Reshaping a minibinder for tubulin-specific chaperone A

The target is tubulin-specific chaperone A from Wallemia: MDYDRQLKIREGVVRRLTKELAMYKEEVEQGEVALSKISDSEDNAEWRRGYQGKLIDESKKLVLDTQQRLSSAEKQLNELRKD

The starting design is an 86-residue minibinder: DEEEEEEEELEEMLEREDEIIEEYFAIRRGLRRRIQRLMKSGEPDDEAAEKVLKALVVLRRAYHEFFDEADAAEASSDDEEDAEDD

Predicted starting complex, target first:
């Protein structure tokens, strides 16, 4: 009873974090492509690179944070399955 | 029976969580798009850009707090059982 419910909940957490990780990684890739398209010849290039860099940095921090949360969730799921 | 009701409640909770996840990323996508539009305008507008960055932080914090509370409620049920440590 409680085991099957806990299993479903822990699997749900892993599924959620896996989806979040994929989404944040896509943001990083999209941001890096956008950064590469800012030409040095543009008058506001440094300003645009500054904010594009901030968006990339935020997404990268979320990738790392989500990886840590996912690793922890996977460990909890594995521990439940051992018992 | 009780077991069938419990399963339906769990499925409803998971569906609601999926909706929240979808909404979060949709709103986040809109805010990121707004900064991209600001970056393409002819005039730098730091105030507007910083407001959008702040909105992204507030949104992310609210999203994480929601799921941290949900996850803690489930863990609290488990923690009460057996926090006595080894």
């Amino acid at each position: 009873m409680d085991y099957d419910r806990q299993l479903k909940i822990r699997e749900g957490v892993v599924r959620r974090l896996t989806k979040e990780l994929a989404m944040y990684k896509e943001e990083v890739e999209q941001g890096e492509v956008a950064l590469s398209k800012i030409s040095d010849s543009e008058d506001n290039a440094e300003w645009r690179r500054g904010y594009q860099g901030k968006l990339i940095d935020e997404s990268k921090k979320l990738v790392l944070d989500t990886q840590q949360r996912l690793s922890s969730a996977e460990k909890q799921l594995n521990e439940l399955r051992k018992d | 029976d009780e077991e069938e009701e419990e399963e339906e409640e769990l499925e409803e909770m998971l569906e609601r969580e999926d909706e929240i996840i979808e909404e979060y990323f949709a709103i986040r996508r809109g805010l990121r798009r707004r900064i991209q539009r600001l970056m393409k305008s002819g005039e730098p507008d730091d105030e507007a850009a910083e407001k959008v960055l702040k909105a992204l932080v507030v949104l992310r914090r609210a999203y994480h707090e929601f799921f941290d509370e949900a996850d803690a409620a489930e863990a609290s049920s488990d923690d009460e059982e057996d926090a006595e440590d080894d």

The binder lays two helices along a mostly helical site. At one end, its acidic side chains meet the target's Lys8 and Arg16. In the middle, binder residues 24, 25, 28, 32 and 63 face the target's Glu20, Met23, Tyr24 and Glu27. At the other end, the binder's connecting loop and its neighbors meet the target's Trp47, Tyr51 and Leu55.

Every structure and outcome here comes from modeling the complex, and none has been measured. Each round applies swaps to the best design so far, called the reference, which begins as the starting design.

Round 1. The E50Q+F67Y variant is predicted to underperform the reference. Binder Gln50 keeps the hydrogen bond to target Tyr51, but loses glutamate's packing on that ring and its salt bridge to target Lys54. Binder Tyr67 rests on target Arg16, as phenylalanine did. Elsewhere, binder Arg32 loses its bridge to target Glu27. These losses may contribute, but neither swap can be blamed separately.

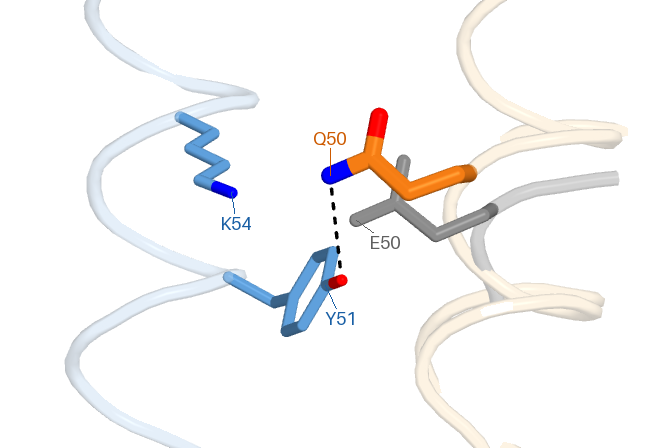
E50Q beside target Tyr51 and Lys54, with the old side chain gray, the new one orange and target residues blue. Only one of the repeated predictions is pictured each time, with dashes for its possible hydrogen bonds; the text goes by what most predictions agree on, which may be fewer bonds.

Round 2. The R32K+H64Y variant probably binds as strongly as the reference, by the model's estimate. Lysine preserves the positive charge at binder position 32, along with the salt bridge to target Glu27 and the hydrogen bond to target Ser59. Binder Tyr64 adds a hydrogen bond to target Tyr24 and packs on target Arg69, but binder Asp68 loses its bridge to that arginine. Gains and losses may cancel.

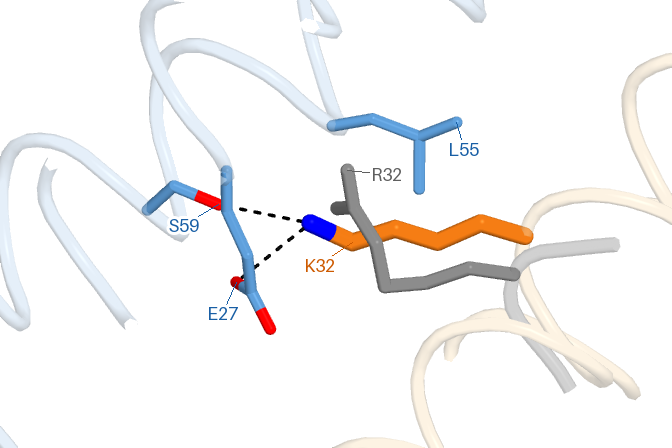
R32K with target Glu27, Leu55 and Ser59.

Round 3. R28N+L56R+Y63N appears detrimental to predicted binding. Binder Arg28 formed salt bridges with target Glu27 and Glu58; the shorter, neutral asparagine hydrogen-bonds to Glu27 and touches target Met23. Binder Arg56 supplies a new bridge to Glu27. Meanwhile, binder Asn63 hardly reaches target Glu20, where tyrosine both packed and hydrogen-bonded. That lost reach is a plausible cost, though the swaps are not separated.

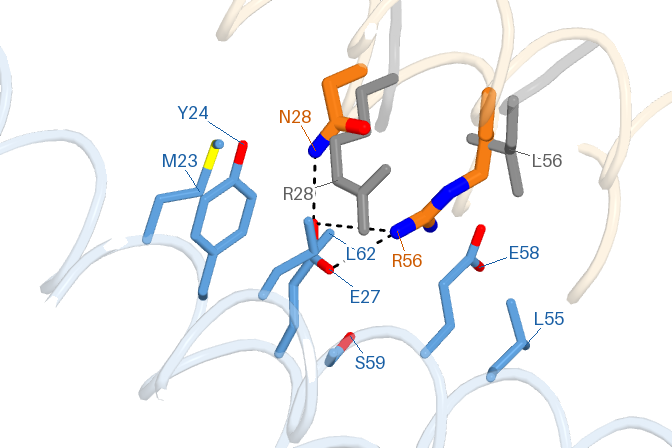
R28N and L56R among target Met23, Tyr24, Glu27, Leu55, Glu58 and Leu62.

Round 4. The E11A+R32H+K40A variant is expected to keep the affinity of the reference. Binder Glu11 and Lys40 only grazed the target, so alanine removes little. Binder His32 packs against target Glu27 and Leu55, without arginine's salt bridge or its hydrogen bond to target Ser59. This suggests that packing can stand in for charge at position 32.

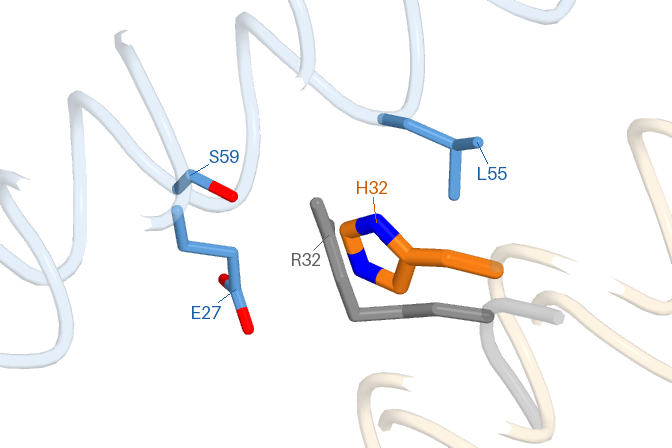
R32H with target Glu27, Leu55 and Ser59.

Round 5. With E6G+D45G+E50P, modeled binding parallels the reference. Binder positions 6 and 45 had little contact to lose, and Gly6 makes a backbone hydrogen bond to target Arg5. Binder Pro50 still packs on target Tyr51, although the hydrogen bond to it and the bridge to target Lys54 disappear. The bridge therefore looks dispensable, and its loss alone is unlikely to explain round 1.

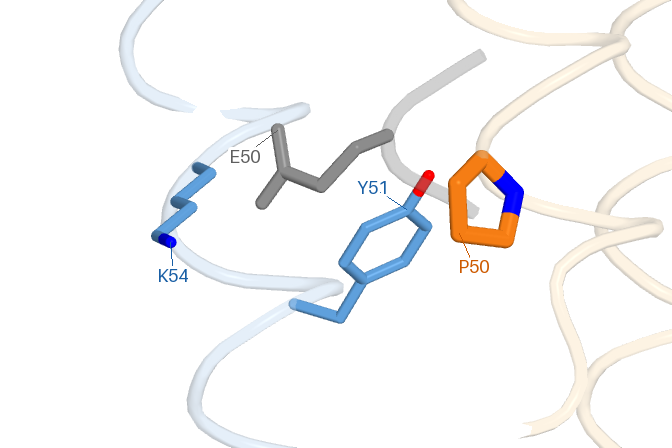
E50P beside target Tyr51 and Lys54.

Round 6. The D18Y+P44L variant probably binds about as well as the reference in the model. Binder Tyr18 gives up aspartate's salt bridge to target Arg15 and only brushes target Lys19. In the binder's loop, Leu44 covers target Asn44 and Trp47 as proline did. A modest nonpolar side chain seems sufficient there.

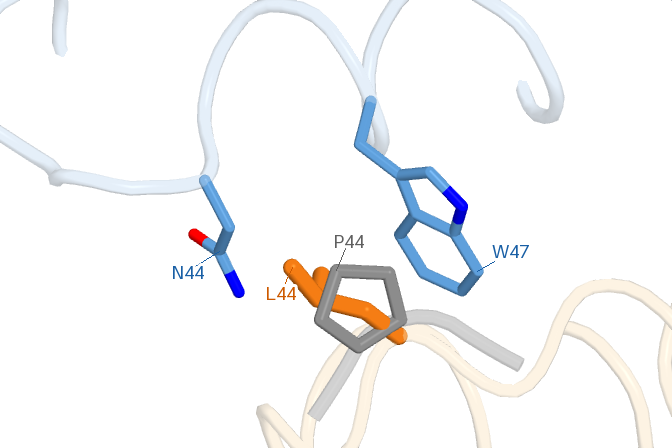
P44L against target Asn44 and Trp47.

Round 7. Y24R+P44W+D71N appears severely detrimental to computed binding. Binder Arg24 keeps a hydrogen bond to target Tyr24 and bridges to target Glu20, but loses tyrosine's packing. Bulky binder Trp44 lies on target Trp47 and Tyr51, leaving target Asn44. Neutral binder Asn71 gives up the salt bridge to target Arg16 and touches target Ile9 instead. All three regions of the interface change, so the large drop cannot be assigned to one swap.

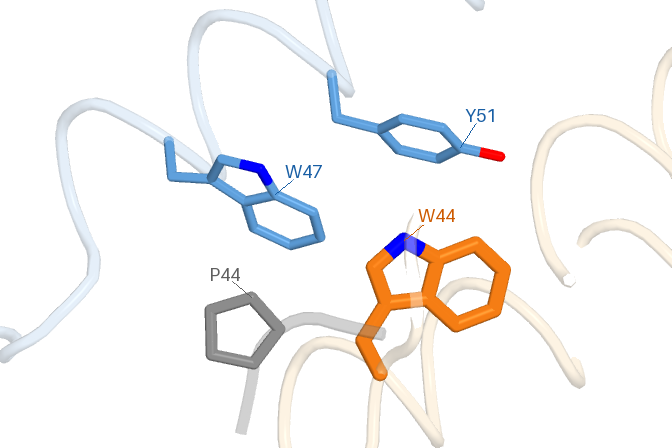
P44W near target Trp47 and Tyr51, with the old binder laid onto the new pose.

Round 8. The E6D+E7S+F25H variant is predicted to retain the reference's affinity. Binder Asp6 stays marginal, and Ser7 drops the salt bridge to target Lys8. Binder His25 packs on target Glu20 and Met23, but lacks phenylalanine's contact with target Tyr24. A smaller, more polar ring is apparently tolerated.

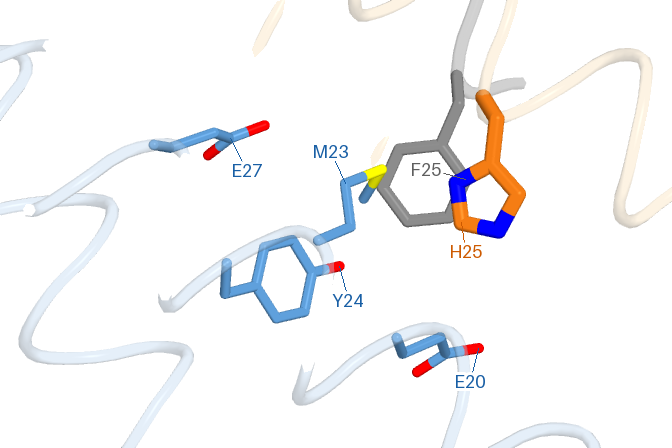
F25H with target Glu20, Met23, Tyr24 and Glu27.

Round 9. The R28K+Y63H+D78N variant's predicted binding is on a par with the reference. Binder Lys28 keeps the bridge to target Glu27 but not to target Glu58, which binder Arg60 picks up. Binder His63 preserves the hydrogen bond to target Glu20 that asparagine lost in round 3, consistent with that bond being useful. Binder position 78 has no lasting contact before or after.

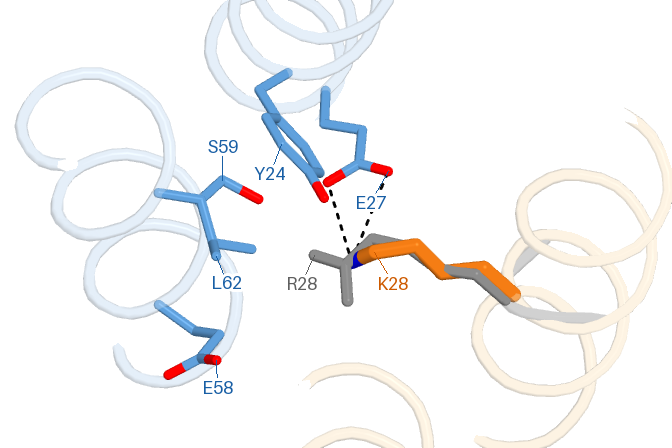
R28K among target Tyr24, Glu27, Glu58, Ser59 and Leu62.

Round 10. The E7D+F25W variant probably binds more strongly, according to the model. Binder Asp7 bridges to target Arg5 in place of target Lys8, and binder Glu6 gains a bridge to Arg5 too. Binder Trp25 packs on the same target residues as phenylalanine: Glu20, Met23 and Tyr24. Its larger ring may cover them more fully, although either swap could account for the gain. Both are carried forward in the new reference.

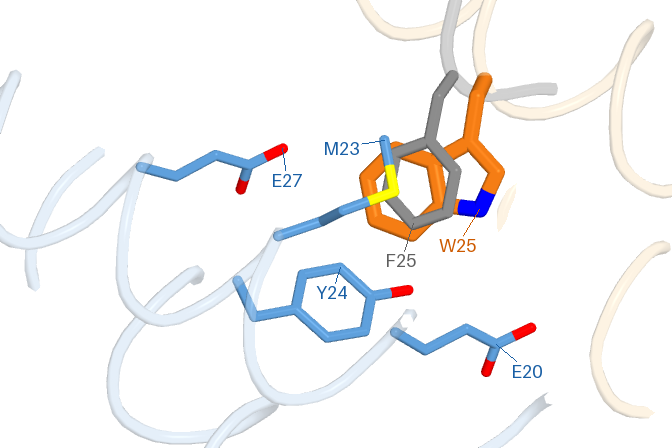
F25W with target Glu20, Met23, Tyr24 and Glu27.

Round 11. R28F+E74G appears highly detrimental to predicted binding. Binder Phe28 trades arginine's salt bridge to target Glu27 and packing on target Tyr24 for packing on Glu27, placing a rigid nonpolar ring against a charged residue. Binder Glu74 had no lasting contact in this reference, but glycine can destabilize a helix. Either effect might contribute, and the contacts alone do not explain so large a drop.

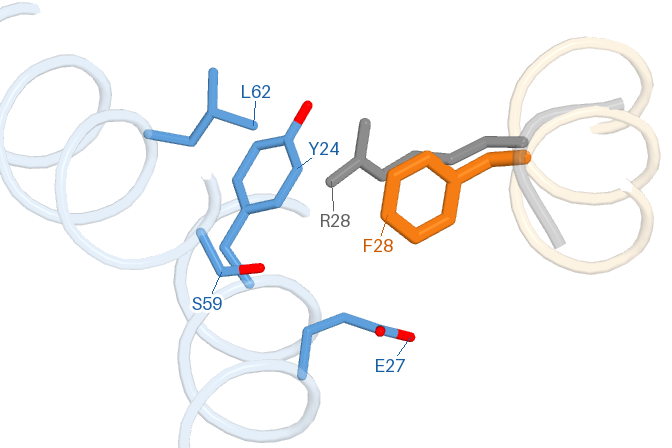
R28F among target Tyr24, Glu27, Ser59 and Leu62.

Round 12. The E6L+D85E variant is expected to match the reference's affinity. Binder Leu6 loses glutamate's packing and salt bridge with target Arg5, making a backbone hydrogen bond to it instead. Binder position 85 stays out of the interface. The bridge that position 6 gained in round 10 thus seems unnecessary.

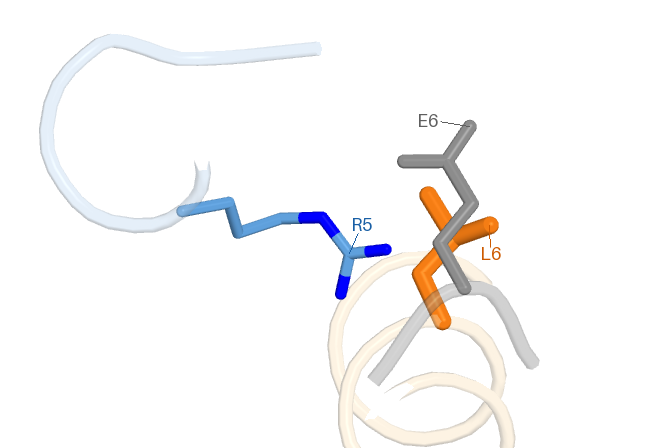
E6L beside target Arg5.

Round 13. With D46S+D78A, computed binding parallels the reference. Binder Asp46 hydrogen-bonded to target Trp47 and Tyr51; serine keeps the first bond and packs against Tyr51. A small polar side chain seems adequate beside these rings, even without a charge. Binder Ala78 only skims target Gln6.

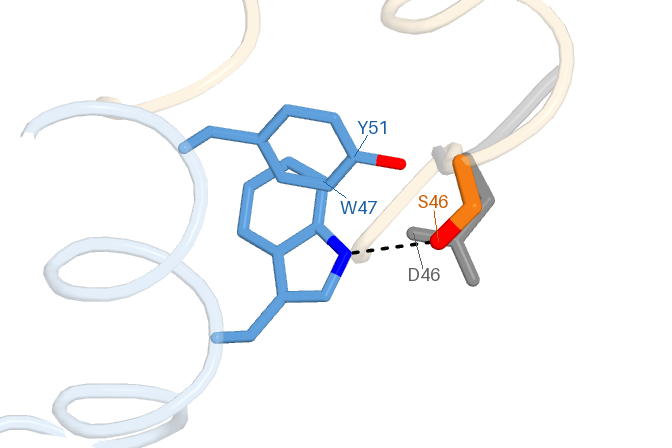
D46S beside target Trp47 and Tyr51.

Round 14. The R60H+S76A variant is predicted to bind about as strongly as the reference. Binder His60 packs on target Leu62, as arginine did, and binder position 76 makes no lasting contact in either form. In this setting, histidine preserves the packing and offers no evident advantage.

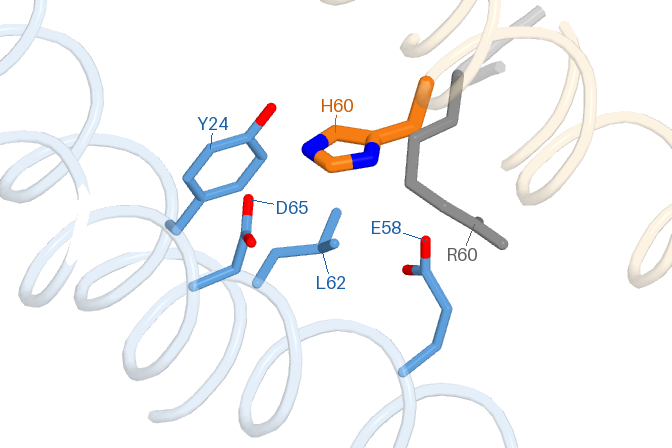
R60H among target Tyr24, Glu58, Leu62 and Asp65.

Round 15. R28L+Q36N appears inconsequential for modeled binding. Binder Leu28 scarcely contacts target Glu27, and binder Asn36 loses glutamine's already faint contacts. However, binder Arg60 now bridges to Glu27 and binder His64 hydrogen-bonds to target Tyr24, perhaps compensating. Position 28 can evidently do without a positive charge, so losing that charge is not enough to explain round 11.

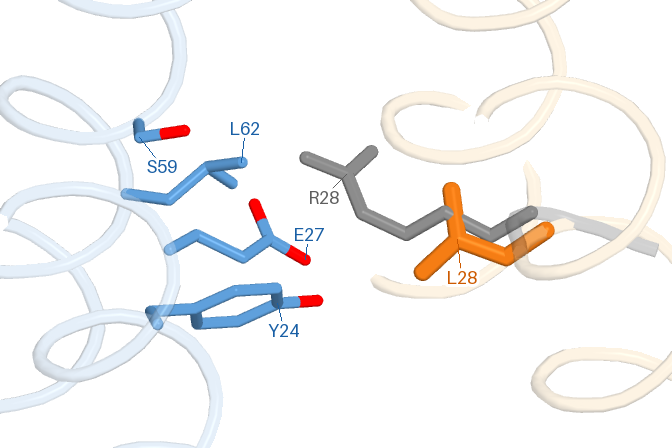
R28L among target Tyr24, Glu27, Ser59 and Leu62.

Round 16. The R28N+K40N+R60H variant is predicted to gain affinity. Binder Asn28 replaces the salt bridge to target Glu27 with a hydrogen bond. Binder Asn40 hydrogen-bonds to target Arg48, which the like-charged lysine only grazed. Binder His60 keeps its packing on target Leu62 and adds packing and a hydrogen bond with target Glu58. R28N was part of a setback in round 3 and R60H changed little in round 14, so the gain may come from K40N or from the combination. All three swaps enter the new reference.

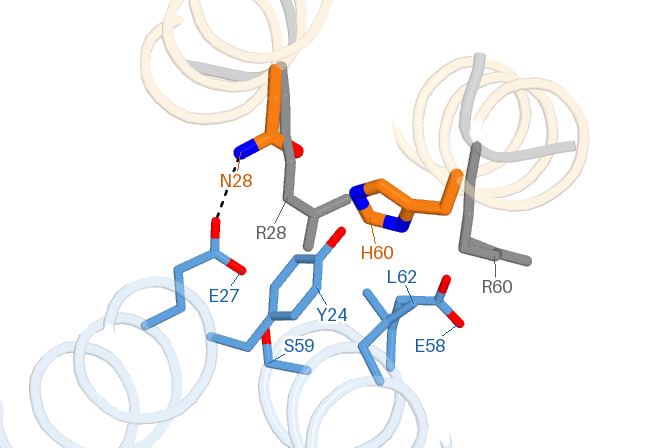
R60H and R28N among target Tyr24, Glu27, Glu58, Ser59 and Leu62.

Round 17. The M39R+A75V variant's predicted binding falls below the reference. Binder Met39 packed on target Trp47, Tyr51 and Gln52. Arginine leaves both rings, hydrogen-bonds to Gln52 and lies against target Arg48, another positive charge, while binder Asn40 loses its bond to Arg48. Binder Val75 packs on target Arg10 but loses alanine's backbone hydrogen bond. The aromatic patch probably suits methionine better, though that swap is not isolated.

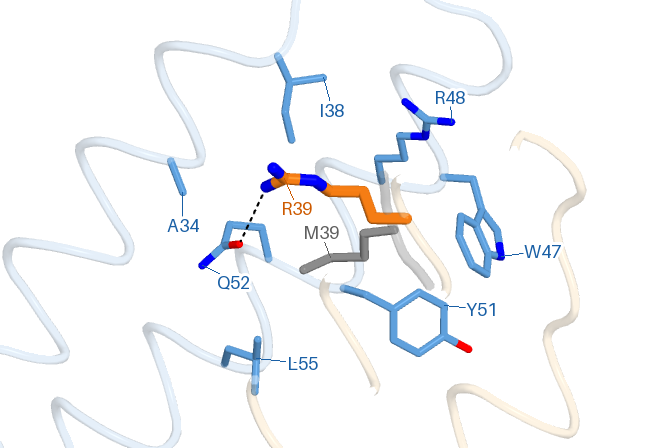
M39R near target Trp47, Arg48, Tyr51, Gln52 and Leu55.

Round 18. The V57Y+H60M+H64Y variant probably binds less strongly in the model. Binder Tyr57 loses valine's packing on target Glu58, and binder Met60 keeps only the contact with target Leu62. Binder Tyr64 adds a hydrogen bond to target Glu20 but leaves target Arg69, and binder Asn28 loses its bond to target Glu27. Since H64Y was tolerated in round 2, the lost contacts with Glu58 are a plausible cause.

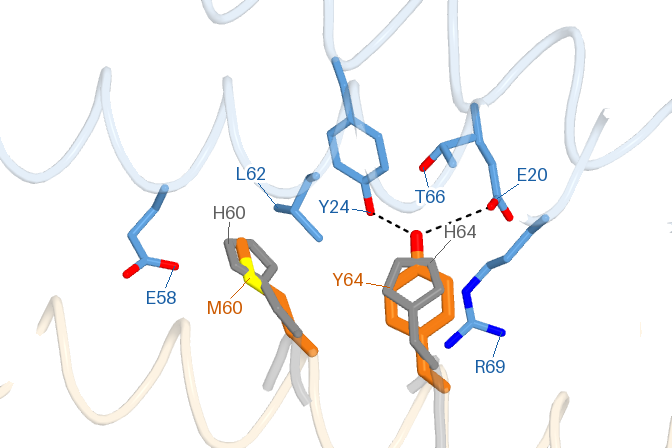
H64Y and H60M among target Glu20, Tyr24, Glu58, Leu62, Thr66 and Arg69.

The best design overall comes from round 16 and carries E7D+F25W+R28N+K40N+R60H. It is predicted to bind better than the start, with a confidently modeled interface.

Its sequence is: DEEEEEDEELEEMLEREDEIIEEYWAINRGLRRRIQRLMNSGEPDDEAAEKVLKALVVLHRAYHEFFDEADAAEASSDDEEDAEDD

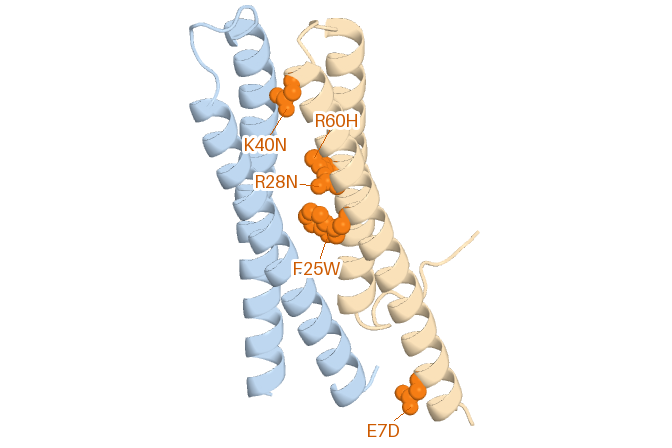
The final complex, with the target pale blue, the binder pale orange and side chains that differ from the start as orange spheres.

In the middle of the site, the predictions favor a large aromatic at binder position 25, covering target Glu20, Met23 and Tyr24. Beside it, they favor keeping binder Tyr24 and a ring at position 63 that can hydrogen-bond to target Glu20. The target's Glu27 and Glu58 need not be met with positive charge throughout: binder Asn28 and His60 supply hydrogen bonds, Val57 adds packing, and Arg32 keeps a salt bridge.

Around target Trp47 and Tyr51, the predictions favor flexible, nonpolar Met39 on the binder, proline or leucine at 44 and a small polar residue at 46, with neutral Asn40 facing target Arg48. At the opposite end, the best design pairs binder Asp7 with target Arg5 and binder Asp71 with target Arg16. Binder positions 6, 76, 78 and 85 seem to matter little.

The predictions argue for caution with arginine at binder positions 24 or 39, bulky rings at 28, 44 or 57, a short side chain at 63, neutralizing Asp71, glycine at 74 and giving up the contacts with target Glu58. Each of these was tried alongside other swaps, so they remain suspected liabilities.